# Substitutions in a minibinder directed at a bacterial CheY

The target was the bacterial response receiver CheY associated with MCPs of class 36H, and the starting design was a helical minibinder of 82 residues.

Target sequence: MNNKVMIIDDNEYIRESIEILFRAKRINVLTASGGEECLHHLEAGFRGVLLMDIMMPEMDGWDTIRQMVARGLYEGNTILMLTAMGEPDGRMEEIQKYVTDYLTKPFNPTALLEAVEYYHQLLVSGSTDVRQ

Starting binder sequence: ESTMERKMDKAVRVFQEENNGYDFADLTPEELYEILIDFFETNEDLLDLFGLDGLSDEDIEQFIFRFFQRLLRIKKKLRRRR

Computed backbone of the complex, before any changes:
Amino acid sequence: MNNKVMIIDDNEYIRESIEILFRAKRINVLTASGGEECLHHLEAGFRGVLLMDIMMPEMDGWDTIRQMVARGLYEGNTILMLTAMGEPDGRMEEIQKYVTDYLTKPFNPTALLEAVEYYHQLLVSGSTDVRQ
Amino acid sequence: ESTMERKMDKAVRVFQEENNGYDFADLTPEELYEILIDFFETNEDLLDLFGLDGLSDEDIEQFIFRFFQRLLRIKKKLRRRR
């Protein structure tokens, strides 16, 4: 079964809770503990909605996006950055254009499910329709 | 610490008392989340007790989800002790 969403976050409890939330709705979730594991999944063929944490040790969310672009792994994916209130959004002007939306932690679970479903439907019906 | 952290600490203690803390260590994460939802839905007095009665439904949902994450951490610690 194809996975619709990947959660990239170094906090194991955030990853597990999101996985559980989505699995309850029969949505398969792939998890990555950091940018390298994210890139590995993309190279293995994953394409879908990426819930990308900004602040991660060693390879942060922005570094991960930069690597996605450099390796030709961006196409077919929609990136939703996960931010904390009061956390710098990391305005990386060159790569900011690859981010479709920002979601604030802590998550409202209903809003998270709705965002993922909405953006996944946009991916399936067209490659880059981001009219939000 | 923060007011939300104090609410979380209190919620953890109440939840453990209501569910005999030991038992939730044996729950699957899926079972824990379902029990959590039911716990808050069937105990309206808990919203008052935790100071959540003035919050929007969205903020309460966020609290419950964050509480779930806290309980997953506690659950892992309890499993290690066994």

The site comprised a target helix running through Glu12 to Arg23 and a neighbouring segment from Pro106 to Thr110. Target Ile18, Leu21, Phe107 and Pro109 formed a nonpolar patch bordered by polar residues. The binder laid its fourth helix across this surface, while its second helix approached target Ile20 and Arg23.

All structures and outcomes described here were computed predictions, and none was measured in an experiment. Each variant was made by substituting binder residues in the template, meaning the best design up to that point.

## 1. Position 62

Changing glutamine 62 to histidine was predicted to diminish binding sharply, and the starting design remained the template. Binder Gln62 had rested against target Phe107, whereas the variant could not be placed reliably on the target. A rigid imidazole ring may have fitted poorly beside this loop.

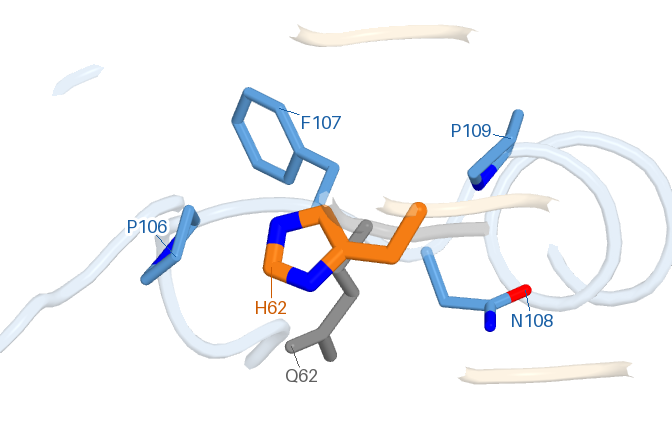
Glutamine 62 to histidine beside target Pro106 to Pro109, with the old side chain in gray, the new one in orange and target residues in blue. Throughout, dashed lines are the polar contacts of just the one model drawn; the description keeps to bonds found in a majority of the models.

## 2. Positions 61, 62 and 65

This variant combined glutamate 61 to lysine, glutamine 62 to methionine and phenylalanine 65 to glutamate. Predicted binding was far weaker, and it was discarded.

In the template, Glu61 hydrogen-bonded to target Asn108 and Thr110, Gln62 met target Phe107, and Phe65 covered target Ser17 and the nonpolar patch. No dependable complex emerged for the variant. Burying a carboxylate in that patch would probably be costly, although the substitutions were not tested separately.

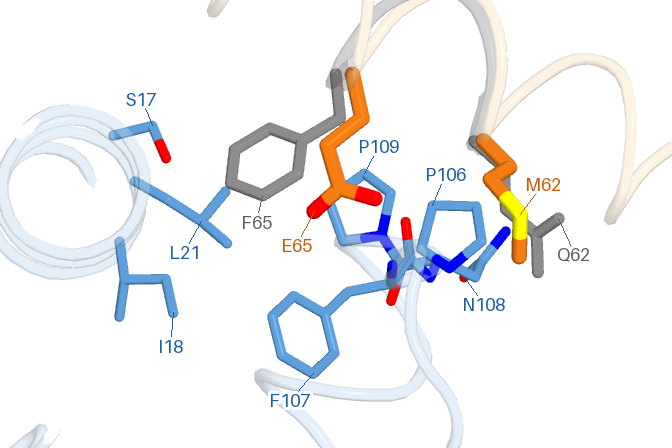
Phenylalanine 65 to glutamate and glutamine 62 to methionine, overlaid on the template's pose near target Ile18, Leu21, Phe107 and Pro109.

## 3. Positions 30 and 68

With glutamate 30 to tyrosine and phenylalanine 68 to glutamine, the design was expected to be a much weaker binder and was set aside. Both original residues had touched target Ile20, and binder Glu30 had formed a salt bridge with target Arg23. The variant's position was uncertain, possibly because it gave up a charge pair and a nonpolar contact together.

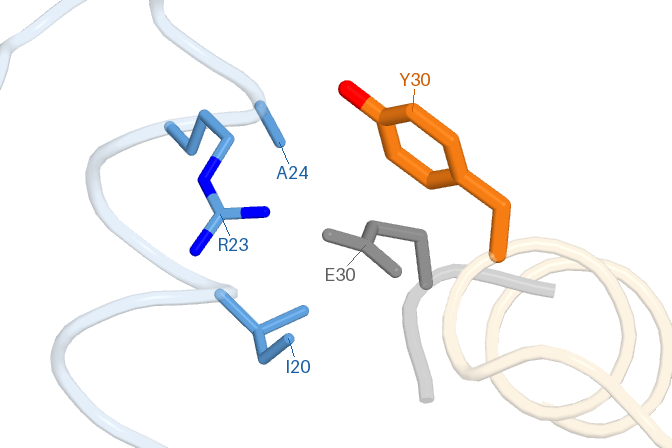
Glutamate 30 to tyrosine, overlaid on the template's pose near target Ile20, Arg23 and Ala24.

## 4. Positions 20, 60 and 73

Asparagine 20 to glycine, isoleucine 60 to phenylalanine and arginine 73 to glutamine were together predicted to diminish binding, so the template stood. Of the original binder residues, only Arg73 had a steady target contact, with Tyr13. The variant had no well-defined binding arrangement, and the contacts did not reveal which substitution was responsible.

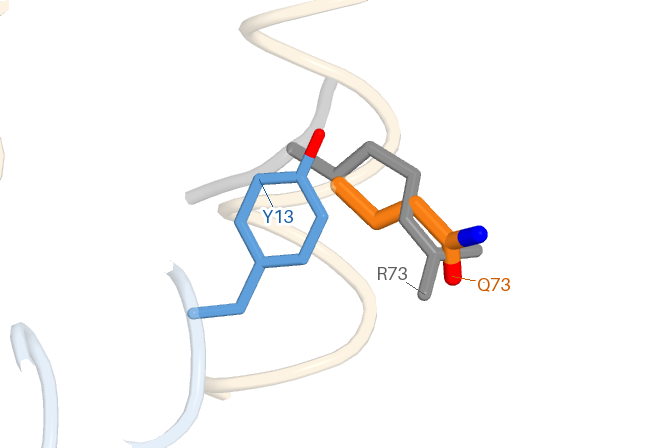
Arginine 73 to glutamine beside target Tyr13.

## 5. Position 62

Glutamine 62 to threonine was predicted to boost binding, and this variant became the template. Binder Thr62 kept the contact with target Phe107 and added one with target Pro106. Threonine branches close to the backbone, and that compact shape may have matched the loop better than either the longer glutamine or the histidine ring.

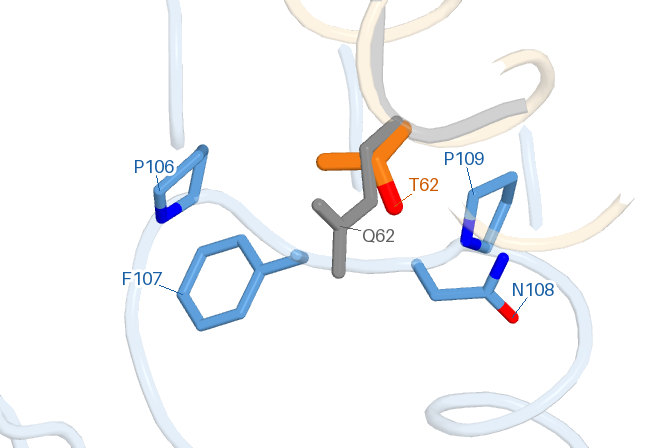
Glutamine 62 to threonine beside target Pro106, Phe107, Asn108 and Pro109.

## 6. Position 30

Changing glutamate 30 to aspartate left predicted binding about the same and was not adopted. The shorter acid still paired with target Arg23 and touched target Ile20, which also gained a contact from binder Tyr33. The salt bridge apparently tolerated either side-chain length.

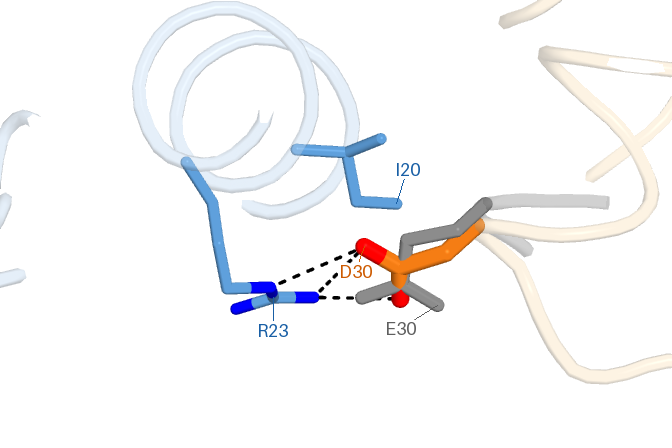
Glutamate 30 to aspartate beside target Ile20 and Arg23.

## 7. Position 76

The lysine 76 to arginine variant was predicted to bind about as well as the template, which was retained. Both side chains lay against target Tyr13 and formed a salt bridge with target Glu12, but arginine also paired with target Glu16. The extra pairing brought no evident gain, perhaps because water competes for charges at the edge of an interface.

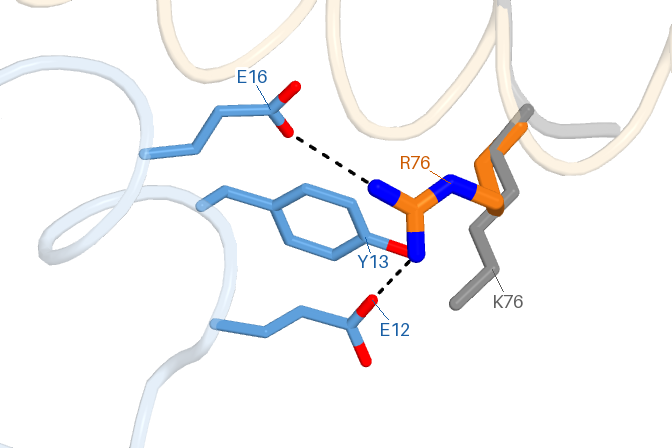
Lysine 76 to arginine beside target Glu12, Tyr13 and Glu16.

## 8. Position 32

Leucine 32 to valine made no appreciable difference to predicted binding and was not carried forward. Neither residue at this position in the binder's second helix made steady contact with the target, consistent with the neutral result.

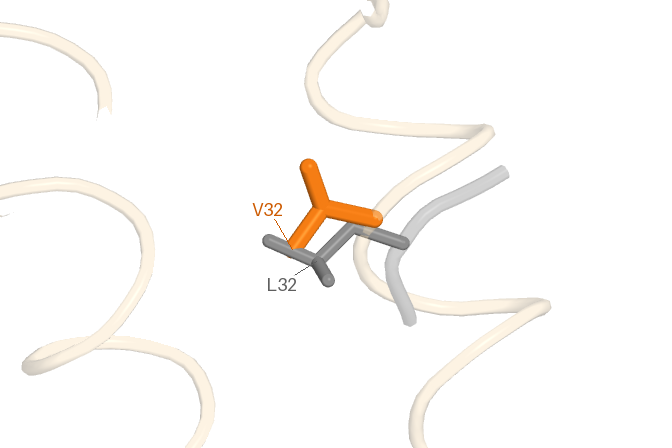
Leucine 32 to valine, with no target residue near enough to be drawn.

## 9. Positions 62, 65 and 68

A variant carrying threonine 62 to valine, phenylalanine 65 to methionine and phenylalanine 68 to leucine was predicted to bind worse and was dropped.

Binder Val62 kept target Pro106 but exchanged Phe107 for Asn108. Binder Met65 reached only target Ser17 and Pro109, losing Ile18, Leu21 and Phe107, while binder Leu68 preserved the contacts with target Ser17 and Ile20. Other contacts shifted around target Tyr13 and Ile20. Thinner coverage of the nonpolar patch was a plausible cause, though no substitution was isolated.

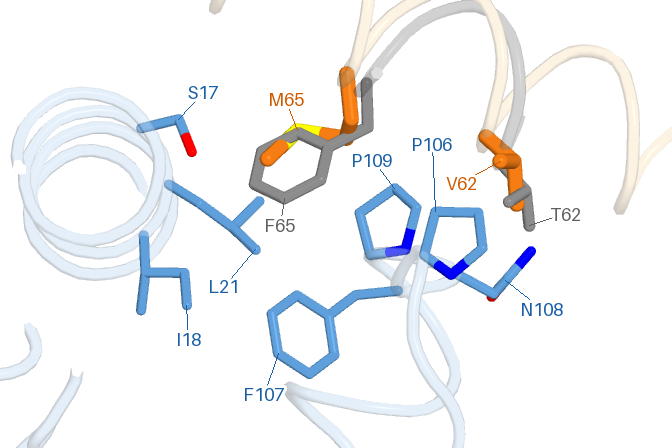
Phenylalanine 65 to methionine and threonine 62 to valine near target Ser17, Ile18, Leu21 and Pro106 to Pro109.

## 10. Position 72

Predicted binding was weaker after changing leucine 72 to isoleucine, so leucine stayed. Both isomers touched target Glu16 and Ser17. Nearby, binder Lys76 gained a salt bridge with target Glu16 and lost its packing against target Glu12. These contacts did not clearly explain the result; isoleucine's lower preference for helices may have contributed.

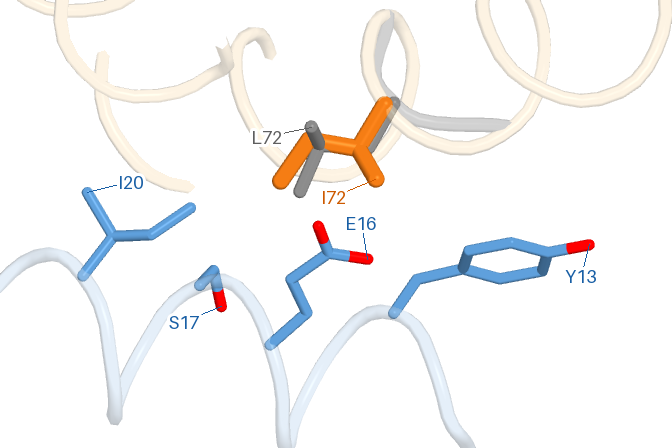
Leucine 72 to isoleucine beside target Tyr13, Glu16, Ser17 and Ile20.

## 11. Positions 30, 62 and 68

Glutamate 30 to tryptophan, threonine 62 to serine and phenylalanine 68 to tyrosine gave a variant predicted to bind far more weakly. It was rejected, and its placement on the target was unresolved. The substitutions removed the acid facing target Arg23, took away a methyl group beside target Pro106 and Phe107, and added a hydroxyl to the ring that had met target Ile20. Any of these could have mattered.

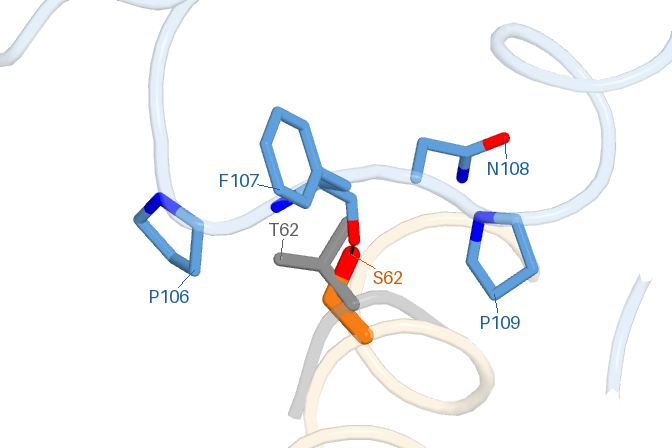
Threonine 62 to serine beside target Pro106, Phe107, Asn108 and Pro109.

## 12. Position 68

Phenylalanine 68 to asparagine was predicted to diminish binding greatly and was not kept. The ring had lain against target Ser17 and Ile20, and with asparagine no reliable complex was obtained. This single substitution suggested that a small polar amide could not replace the nonpolar bulk at binder position 68.

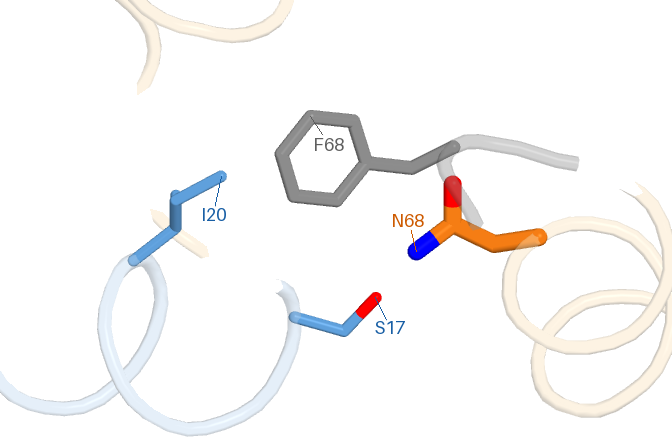
Phenylalanine 68 to asparagine beside target Ser17 and Ile20.

## 13. Positions 33, 66 and 73

This variant combined tyrosine 33 to asparagine, arginine 66 to serine and arginine 73 to glutamine. It was expected to be a stronger binder and became the template, with Thr62 retained.

Binder Tyr33 had only grazed target Leu21 and Pro109, and Asn33 brushed target Ile20 instead. Binder position 66 stayed in marginal contact with target Pro106, and Gln73 lay against target Tyr13 as arginine had. These small differences did not account for the gain, which could not be assigned to one substitution. Gln73 had also appeared in variant 4, with different partners and the opposite outcome.

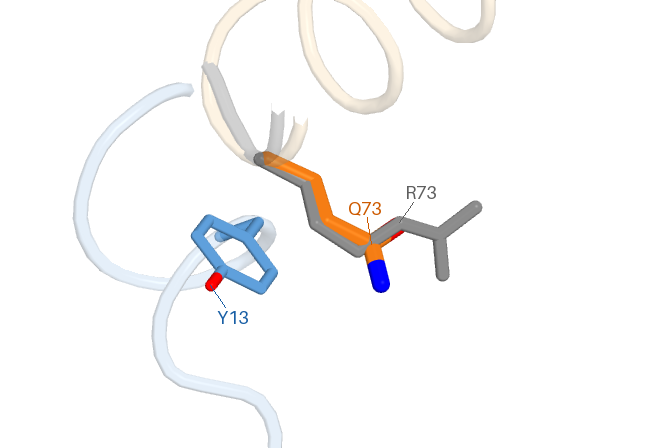
Arginine 73 to glutamine next to target Tyr13.

## 14. Positions 30 and 65

With glutamate 30 to lysine and phenylalanine 65 to tryptophan, predicted binding was much weaker, and the template was unchanged. The variant could not be positioned with confidence. Lysine put a positive charge where an acid had paired with target Arg23, and tryptophan may have been too large for the patch that binder Phe65 occupied. The two effects could not be separated.

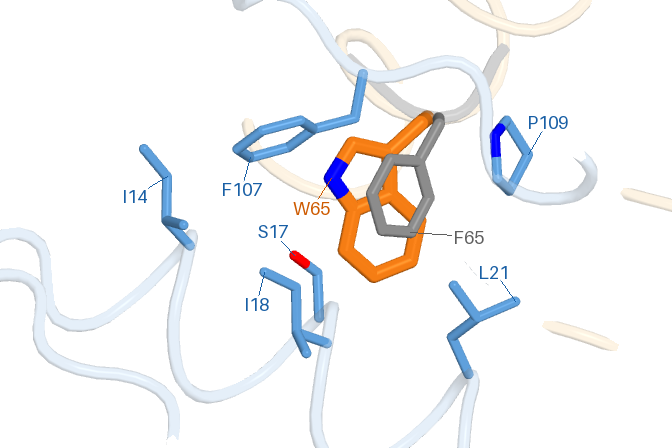
Phenylalanine 65 to tryptophan, overlaid on the template's pose near target Ser17, Ile18, Leu21, Phe107 and Pro109.

## 15. Position 69

The glutamine 69 to glutamate variant was predicted to bind far worse and was discarded. Binder Gln69 had sat against target Ile14 and Ser17 and hydrogen-bonded to the serine, whereas the variant yielded no trustworthy arrangement. Glutamate has nearly the same shape but is charged and lacks the amide's hydrogen-bond donor, so this site probably favored a neutral donor.

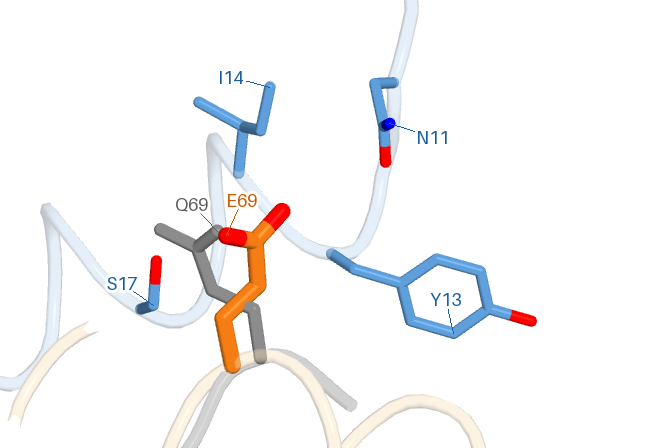
Glutamine 69 to glutamate beside target Asn11, Tyr13, Ile14 and Ser17.

## 16. Positions 30 and 69

Glutamate 30 to glutamine, paired with glutamine 69 to methionine, was predicted to diminish binding severely. Neither was retained, and the geometry of the complex was uncertain. Binder Gln30 lacked the charge for a salt bridge with target Arg23, and Met69 lacked the amide that had bonded to target Ser17. Similar size was apparently insufficient at one or both positions.

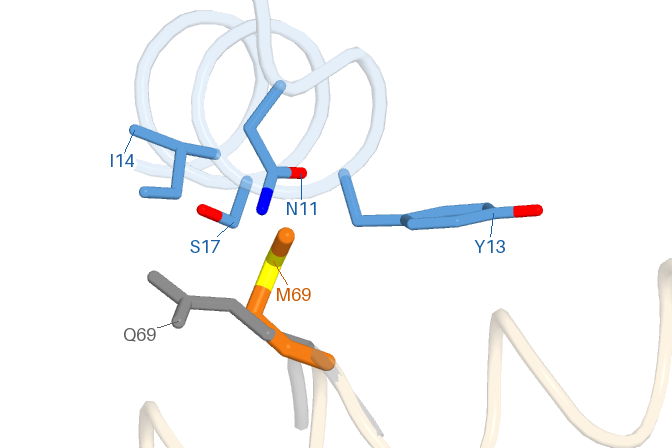
Glutamine 69 to methionine, overlaid on the template's pose near target Asn11, Tyr13, Ile14 and Ser17.

## 17. Positions 61 and 73

After glutamate 61 to serine and glutamine 73 to isoleucine, the design was expected to be a far weaker binder and was set aside. Binder Glu61 had hydrogen-bonded to target Asn108 and Thr110 while resting on Pro109, and binder Gln73 had touched target Tyr13. The variant's contacts could not be established. Serine was probably too short to reproduce those bonds, although isoleucine may also have contributed.

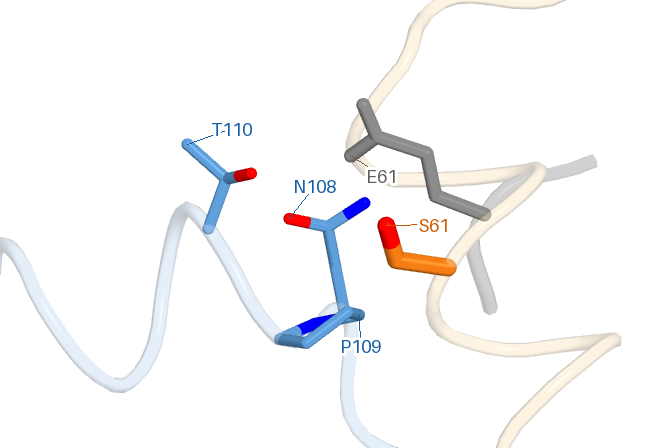
Glutamate 61 to serine, overlaid on the template's pose near target Asn108, Pro109 and Thr110.

## 18. Positions 46 and 68

The variant with leucine 46 to valine and phenylalanine 68 to leucine was predicted to bind more tightly and became the template. Position 46, in the binder's third helix, had no steady target contact before or after. Binder Leu68 kept target Ser17 but lost Ile20, against which binder Asn33 now settled.

Unlike asparagine, leucine kept position 68 nonpolar, and its smaller size relative to phenylalanine may have let the helices sit differently. Neither substitution could be credited alone, but the result hinted that variant 9 had suffered from its changes at positions 62 or 65.

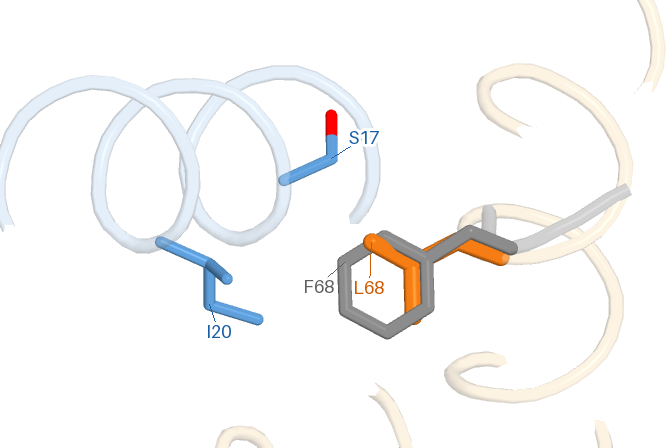
Phenylalanine 68 to leucine beside target Ser17 and Ile20.

## 19. Position 30

On the new template, glutamate 30 to aspartate again left predicted binding essentially unchanged, and glutamate was kept. The salt bridge with target Arg23 persisted, and binder Leu68 gained a contact with target Ile20. As in variant 6, either acid appeared to serve.

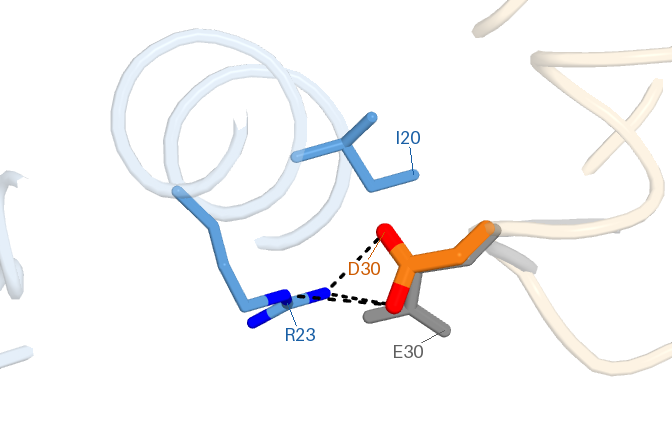
Glutamate 30 to aspartate next to target Ile20 and Arg23.

## The final design

Variant 18 was the best design overall and was predicted to bind far more tightly than the starting design, with a confidently modelled interface. It carried Thr62 from variant 5, Asn33, Ser66 and Gln73 from variant 13, and its own Val46 and Leu68.

Final binder sequence: ESTMERKMDKAVRVFQEENNGYDFADLTPEELNEILIDFFETNEDVLDLFGLDGLSDEDIETFIFSFLQRLLQIKKKLRRRR

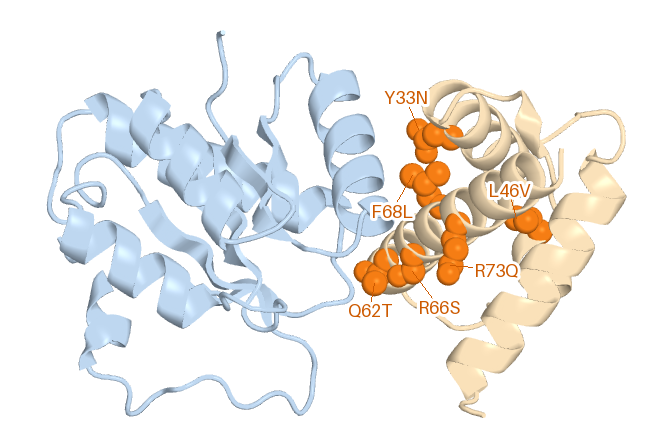
The final complex, with the target in pale blue, the binder in pale orange and side chains that differ from the start as orange spheres.

## What the predictions favored

The binder's fourth helix carried most of the modelled interface. The predictions favored phenylalanine at position 65 over target Ile18, Leu21, Phe107 and Pro109, and glutamate at 61 bonded to target Asn108 and Thr110, although both were changed only in combinations. Single substitutions supported a compact threonine at 62 against target Pro106 and Phe107, a neutral glutamine at 69 bonded to target Ser17, and leucine over isoleucine at 72. Binder position 68 was best served by a nonpolar side chain, either phenylalanine or leucine.

At the edges, the favored designs matched the target's charges, with either acid at binder position 30 facing target Arg23, and lysine or arginine at 76 facing target Glu12. The large starting side chains at binder positions 33, 66 and 73 were dispensable.

The predictions most clearly disfavored histidine at 62, asparagine at 68 and glutamate at 69. Predicted binding was also weaker for every combination that replaced binder Phe65 or Glu61, or removed the negative charge at position 30.